# Shaping a minibinder against a bacterial Nudix hydrolase domain-containing protein

The binder covers one helix of this target and the loops beside it, a surface that mixes charged side chains, small hydrophobic patches and exposed backbone. All structures and binding outcomes here are computed predictions, not measurements.

Target sequence: MNDREYPDRPLVGVGGVIIKGGNVLLARRGQEPSKGQWSLPGGLVKVGEELHVALHREILEETGLSVTVGPVVEVLSRILYDAEGKVQFHFIIIDYLCTNPTGIAAASTDVSEICWASPDRLEEYQLKPETLQVIEKAFALWQENHFSQPSDRNTV

Starting binder, 87 residues: MEELLKALYQYQVGLKEEMEAKGIDSEVNTLQLGLYADKFEKYLAAKEAGDEALAEDLAKEMMVFAVTAKEHFEFMEEEHRKELAAQ

The two are predicted to dock like this:
Amino acid sequence: MNDREYPDRPLVGVGGVIIKGGNVLLARRGQEPSKGQWSLPGGLVKVGEELHVALHREILEETGLSVTVGPVVEVLSRILYDAEGKVQFHFIIIDYLCTNPTGIAAASTDVSEICWASPDRLEEYQLKPETLQVIEKAFALWQENHFSQPSDRNTV
Amino acid sequence: MEELLKALYQYQVGLKEEMEAKGIDSEVNTLQLGLYADKFEKYLAAKEAGDEALAEDLAKEMMVFAVTAKEHFEFMEEEHRKELAAQ
């Protein structure tokens, strides 16, 4: 049992929809709970840590990449129940669009696998429906930024 | 290996210092150096414990961090150059 189970209050996490070349980076959990599940890279915010710092830290630790942190895509909650119906996990997750990844993507010791996934093939990863919706929203935002007038800042 | 990892730390310090001298935001570099140092402590502990497989994995992750720091520096420097040219 870890200190994330049966919390007195929701825990706050951050995640990144990292887009490069029209693909999104997915990470496969190497630890319980949900070992083997594909999702967005990310993790819990530490006490005293700003959200963008937590996101940079988790992405670097899990994938080896540095990114440009963009807008919030979604805020959602994840509630997981045990066999007795008690709340075992409760997370509030803030997902950001992330672009311009630098470095070589490589799985860390806490992540068993990472993969650049085409939007056309996302169903192969058995992602949770809310994760798919976040990814869809992130691609829409990414496309808007790509075609914006550089009035501006150049096309991002 | 230990000497290489130390040299890569100093290389990353140099990148951060160059960014600061140019007035380029170095917050991410500072975070990367801290994470690298933490991982180096774990590497040393693994070597002391005789856990050569863990030490090797940690060293590979640290080399990835150094590559990322180099590429981040190049990205930030180019963006800064574009900003100056647009003035």
């Amino acid at each position: 049992m870890n200190d994330r189970e049966y919390p007195d209050r929701p825990l706050v996490g951050v995640g990144g929809v990292i887009i490069k070349g029209g693909n999104v980076l997915l990470a496969r959990r190497g630890q319980e709970p949900s070992k083997g599940q594909w999702s967005l890279p990310g993790g819990l915010v530490k006490v005293g840590e700003e959200l963008h710092v937590a996101l940079h830290r988790e992405i670097l630790e899990e994938t080896g990449l540095s990114v440009t942190v963009g807008p919030v895509v979604e805020v959602l909650s994840r509630i997981l129940y045990d066999a007795e119906g008690k709340v075992q996990f409760h997370f509030i997750i803030i997902d950001y669009l992330c672009t311009n990844p630098t470095g070589i993507a490589a799985a860390s010791t806490d992540v068993s696998e990472i993969c650049w996934a085409s939007p056309d093939r996302l169903e192969e990863y058995q992602l949770k429906p809310e994760t798919l919706q976040v990814i869809e929203k992130a691609f829409a935002l990414w496309q808007e930024n790509h075609f914006s007038q550089p009035s501006d800042r150049n096309t991002v | 290996m230990e000497e290489l990892l130390k040299a890569l730390y100093q290389y990353q310090v140099g990148l951060k210092e160059e960014m600061e001298a140019k007035g380029i935001d170095s917050e991410v570099n500072t975070l990367q150096l801290g994470l690298y140092a933490d991982k180096f402590e774990k590497y040393l502990a693994a070597k002391e414990a005789g856990d050569e497989a863990l030490a090797e994995d940690l060293a590979k992750e640290m080399m990835v961090f150094a590559v990322t720091a180099k590429e981040h520096f190049e990205f930030m420097e180019e963006e800064h150059r574009k900003e100056l040219a647009a003035q």

The binder's helix 2 lies against H56, R57, L60 and E61 of the target helix. Its helix 3 mainly covers the target loops at G64–S66 and N100–T109. Each mutant is compared with the parent sequence, meaning the best design so far, and every mutation is in the binder.

## 1. F65V+E71T

Does F65V+E71T make the binder stickier to the target?

Result: No, it is predicted to be far less sticky. In the parent, F65 rests on target L60, while E71 touches target T102 and hydrogen-bonds to the backbone of G103. The mutant cannot be placed reliably. Both shorter side chains may fall short of their partners.

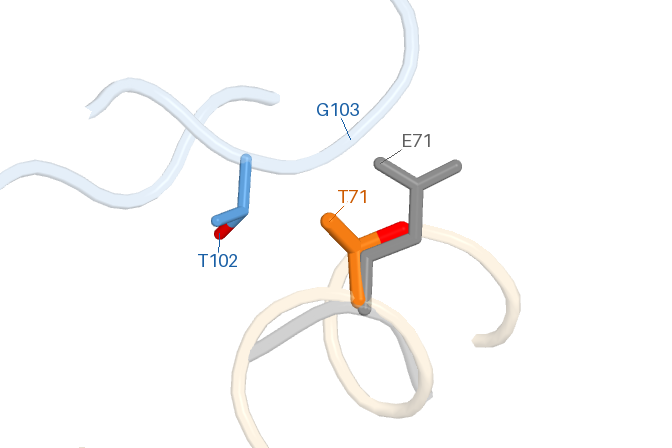
E71T, overlaid on the parent's pose near target T102 and G103, with the old side chain gray, the new one orange and target residues blue. These views use one predicted model apiece and draw its polar contacts as dashes; the text goes by what most predictions agree on, which may be fewer bonds.

## 2. E27P+E61S

Were the binder to carry E27P+E61S, how would it fare?

Result: Likely far worse than the parent sequence. Binder E27 grazes target H52 and V53, and binder E61 meets target S108 and hydrogen-bonds to the backbone of T109. No dependable complex emerges. Proline may distort helix 2, and serine may not reach the loop.

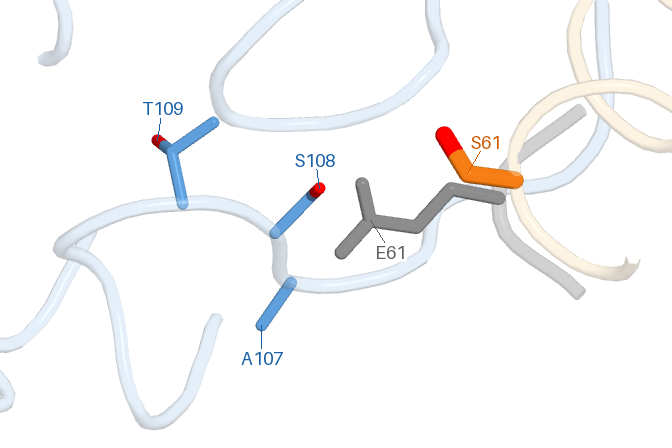
E61S beside target A107, S108 and T109.

## 3. E61D+K82R

Is the binder worse after E61D+K82R?

Result: Yes, it is predicted to bind worse, and its placement is uncertain. Binder K82 has no lasting target contact, so suspicion falls on position 61. Aspartate keeps the charge but may be too short to bond to the backbone of target T109.

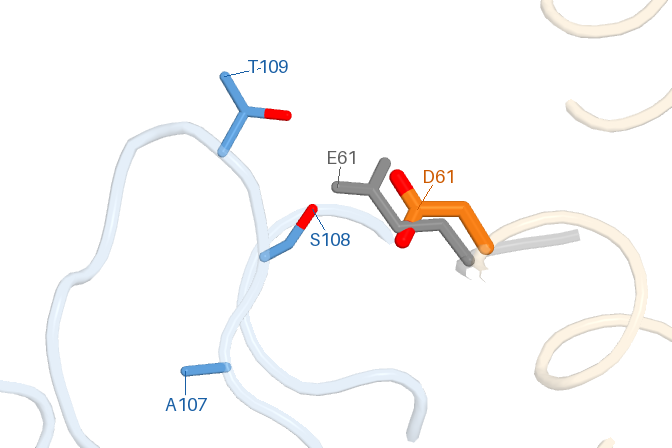
E61D beside target A107, S108 and T109.

## 4. E27Q+Q32W

Does E27Q+Q32W give a stickier binder?

Result: No, the prediction is a less sticky one. The parent's E27 brushes target H52 and V53, and its Q32 lies against target L60. Tryptophan may crowd the two helices, but the mutant has no trustworthy pose, and losing the charge at 27 could also matter.

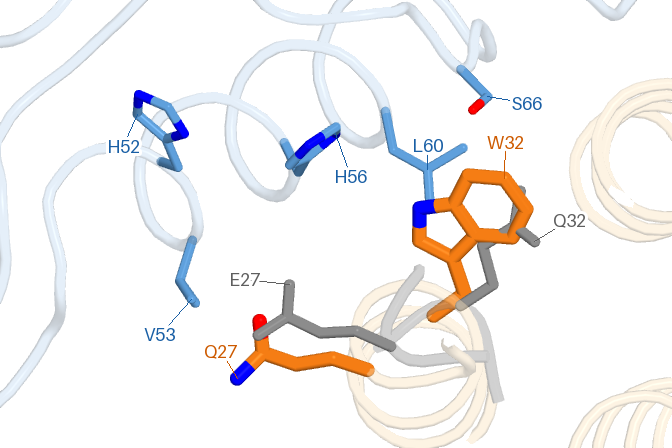
Q32W and E27Q with target H52, V53, H56, L60 and S66.

## 5. E61F+V67F

How would a binder carrying E61F+V67F compare with the parent sequence?

Result: Likely far better, and both mutations carry forward. Binder F61 gives up the hydrogen bond to target T109 but spreads across T63, G64, A106 and S108. Binder F67 keeps target I104 and adds G103. Nearby, binder H72 gains packing on target S66, while binder E71 loses its packing on target G103. Flat rings plausibly suit these small loop residues, though this pair alone cannot apportion the credit.

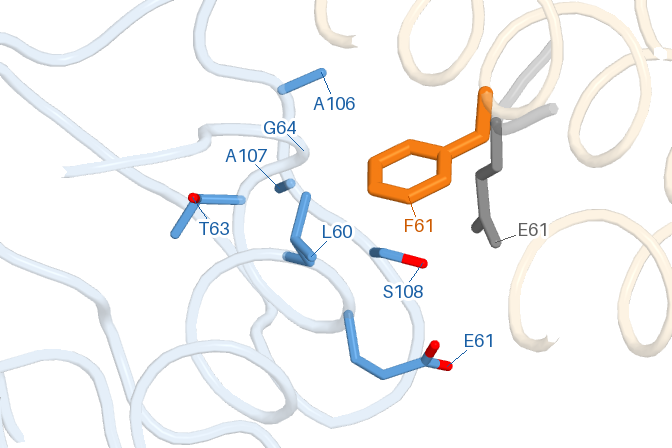
E61F among target T63, G64, A106 and S108.

## 6. L31I

Does L31I leave the binder worse off?

Result: No, it is predicted to bind better and becomes the parent sequence. Leucine contacts target H56 and R57, whereas isoleucine contacts V53 and R57. Binder F65 also picks up target G64. Branching closer to the backbone may fit this stretch of target helix more snugly without adding bulk.

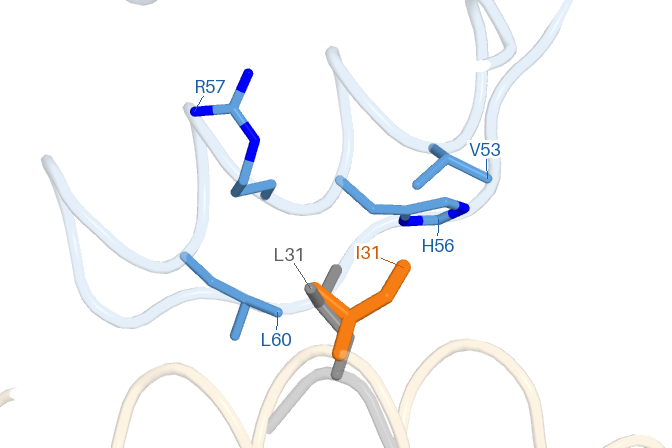
L31I facing target V53, H56, R57 and L60.

## 7. V28N+F61K

Is the binder stickier with V28N+F61K?

Result: No, it is modelled as far less sticky, with no reliable pose. The parent's V28 sits on target H56, and its F61 covers target E61, T63, G64 and A106–S108. Polar replacements probably sacrifice this hydrophobic packing, even with a target glutamate near the new lysine.

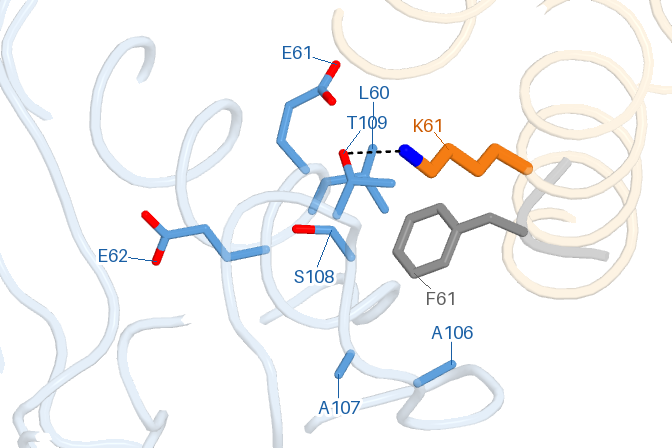
F61K near target E61, E62 and A106–T109.

## 8. D57K

How would the binder fare with D57K?

Result: Likely better than the parent sequence, so the mutation stays. Binder D57 makes no persistent contact, but lysine reaches target T109. Its longer side chain may extend the edge of the interface, and the contact is packing rather than a salt bridge.

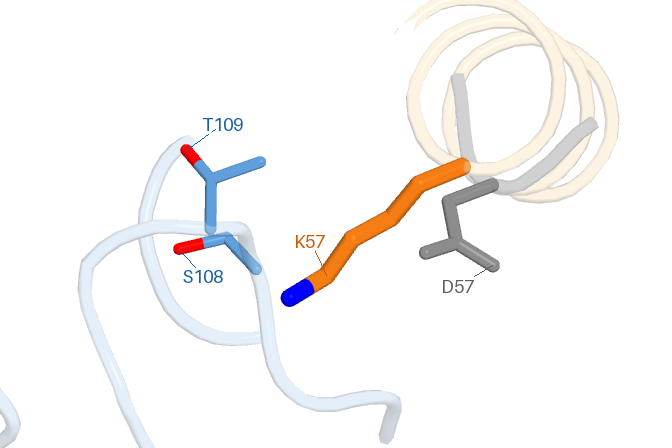
D57K beside target S108 and T109.

## 9. I31W+L58R

Is I31W+L58R a worse binder than its parent?

Result: Yes, predicted binding is far worse. In this parent, I31 touches target V53, H56 and R57, and tryptophan loses R57. Binder position 58 only skims target T109 either way. Binder E27 loses its hydrogen bond to target H52, and binder H72 its packing on target S66. The large ring may shift the binder, though arginine could contribute.

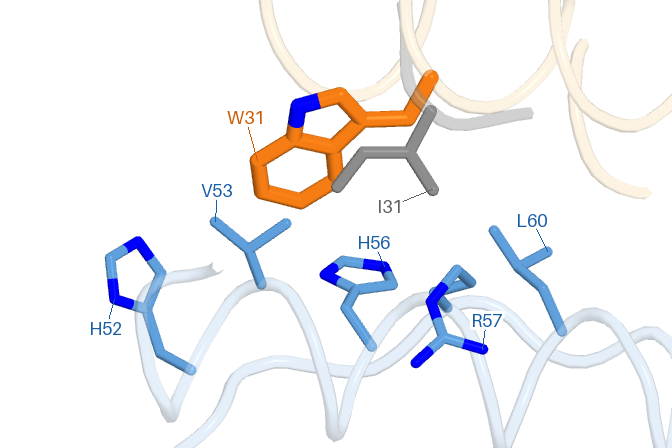
I31W facing target H52, V53, H56, R57 and L60.

## 10. V28A+E79W

Does V28A+E79W help the binder stick?

Result: No, it is expected to be far less sticky. Binder V28 leans on target H56, while binder E79 has no regular partner. Alanine may leave the histidine uncovered, but without a credible pose, harm from the tryptophan cannot be excluded.

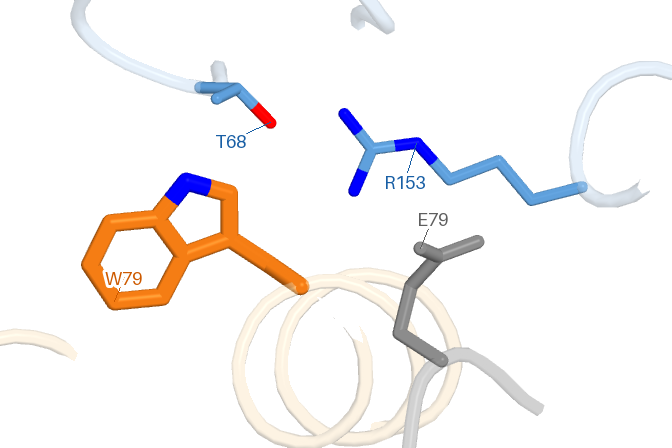
E79W, overlaid on the parent's pose, with target T68 and R153.

## 11. L35V+F67V

Were the binder to carry L35V+F67V, how would it compare?

Result: Likely better, and this becomes the parent sequence. Binder V35 retains target R57, L60 and E61, while the restored V67 keeps target I104 but releases G103. Binder K39 gains a hydrogen bond to the backbone of target E61, and binder E27 and L58 settle onto target H52 and T109, respectively. Binder V64, T68 and H72 lose some loop packing. Smaller side chains may let the helices reseat, and phenylalanine at 67 appears dispensable.

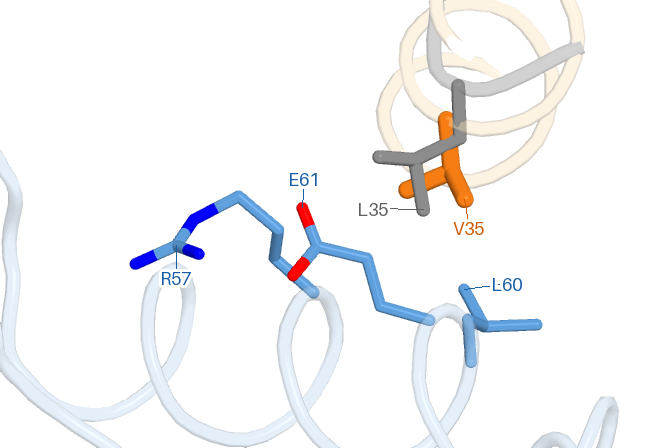
L35V against target R57, L60 and E61.

## 12. F75S

Is binding worse after F75S?

Result: No, it is predicted to be about the same, and the parent stays. Binder F75 contacts target N100, whereas serine only brushes T102. The ring's peripheral contact seems to contribute little.

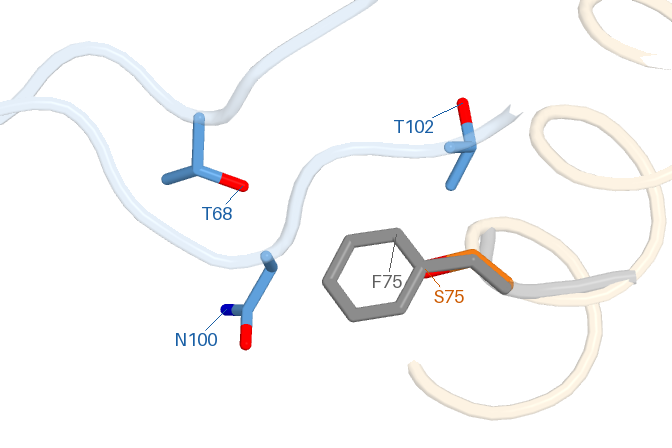
F75S near target T68, N100 and T102.

## 13. V28L+I31A

Does V28L+I31A make the binder stickier?

Result: No, it is computed to be less sticky. Binder L28 still meets target H56, but A31 gives up the packing on target V53, H56 and R57, merely grazing H56 and L60. Binder E27 also loses target H52, although binder V67 gains target G103. Alanine probably leaves a gap that leucine does not fill.

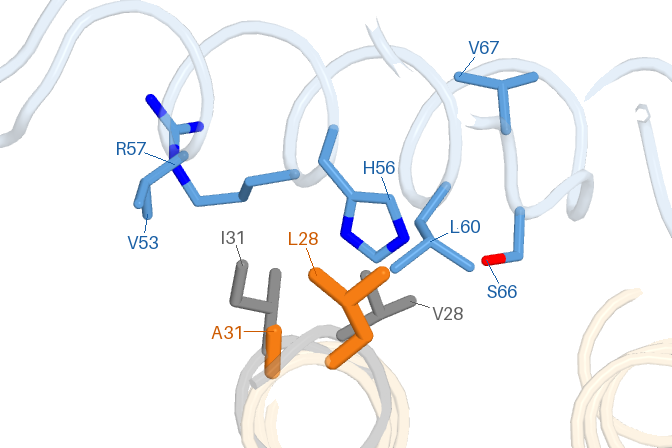
I31A and V28L with target V53, H56, R57 and L60.

## 14. F65L

How would F65L fare against the parent sequence?

Result: Likely on par, so it is not kept. Both side chains cover target L60 and G64, suggesting that aromaticity is unnecessary here. Binder Q32 gains a hydrogen bond to target S66, and binder V64 and T68 add loop packing, while binder V67 loses target I104.

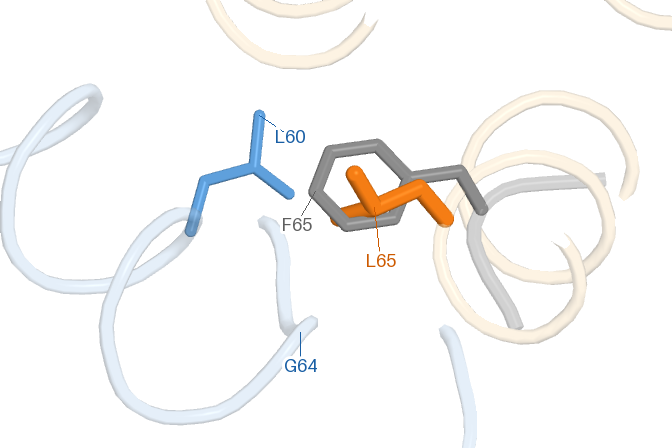
F65L against target L60 and G64.

## 15. N29Q

Is the binder worse with N29Q?

Result: No, predicted binding is about the same, and the parent stays. Neither amide side chain makes steady contact with the target, which probably explains the tolerance at this helix 2 position.

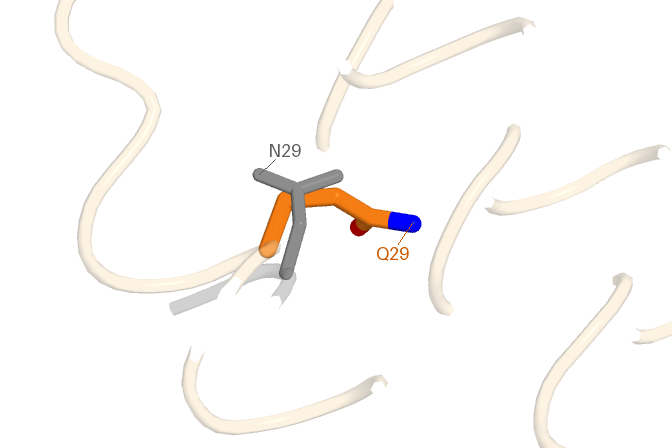
N29Q, with no target residue close enough to be drawn.

## 16. I31F+T68L

Does I31F+T68L yield a stickier binder?

Result: No, it is predicted to be far less sticky and has no convincing pose. The parent's T68 hydrogen-bonds to the backbone of target G64 and touches L65 and S66. Leucine lacks the hydroxyl for that bond, and phenylalanine at binder position 31 may crowd target V53, H56 and R57. Either could account for the loss.

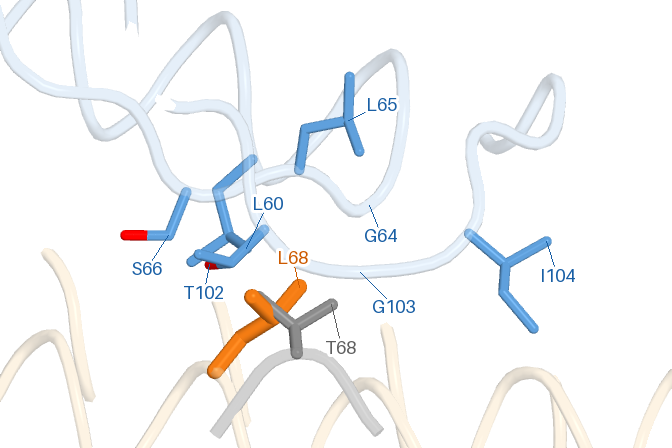
T68L among target G64–S66 and T102–I104.

## What this target wants

The best design is mutant 11, which differs from the start by L31I+L35V+D57K+E61F and is predicted to bind far better.

Final sequence: MEELLKALYQYQVGLKEEMEAKGIDSEVNTIQLGVYADKFEKYLAAKEAGDEALAEKLAKFMMVFAVTAKEHFEFMEEEHRKELAAQ

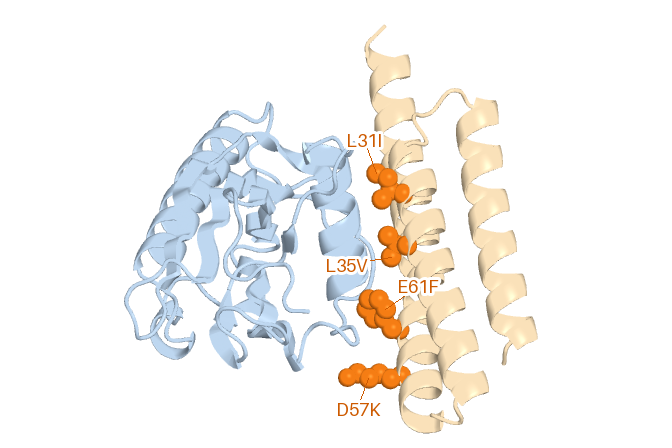
The final complex, with the target pale blue, the binder pale orange and side chains that differ from the start as orange spheres.

On binder helix 2, the predictions favor compact hydrophobic side chains: V28 on target H56, I31 across target V53, H56 and R57, and V35 on target R57, L60 and E61. Of these, only I31 is supported by a single mutation. Hydrogen bonds from binder E27 and K39 flank this strip.

On binder helix 3, they favor phenylalanine at 61, spanning the two target loops, and lysine at 57, reaching target T109. Binder position 65 accepts phenylalanine or leucine, and valine suffices at 67. Binder T68 and E71 supply polar groups for the backbone of target G64 and G103. Binder positions 29 and 75 tolerate the changes tried.

The predictions disfavor mutants with alanine or aromatic rings at 31, serine, aspartate or lysine at 61, proline at 27, tryptophan at 32, valine at 65, or replacements for V28, T68 and E71. Each of these warnings comes from paired mutations, so blame on any one residue remains an inference.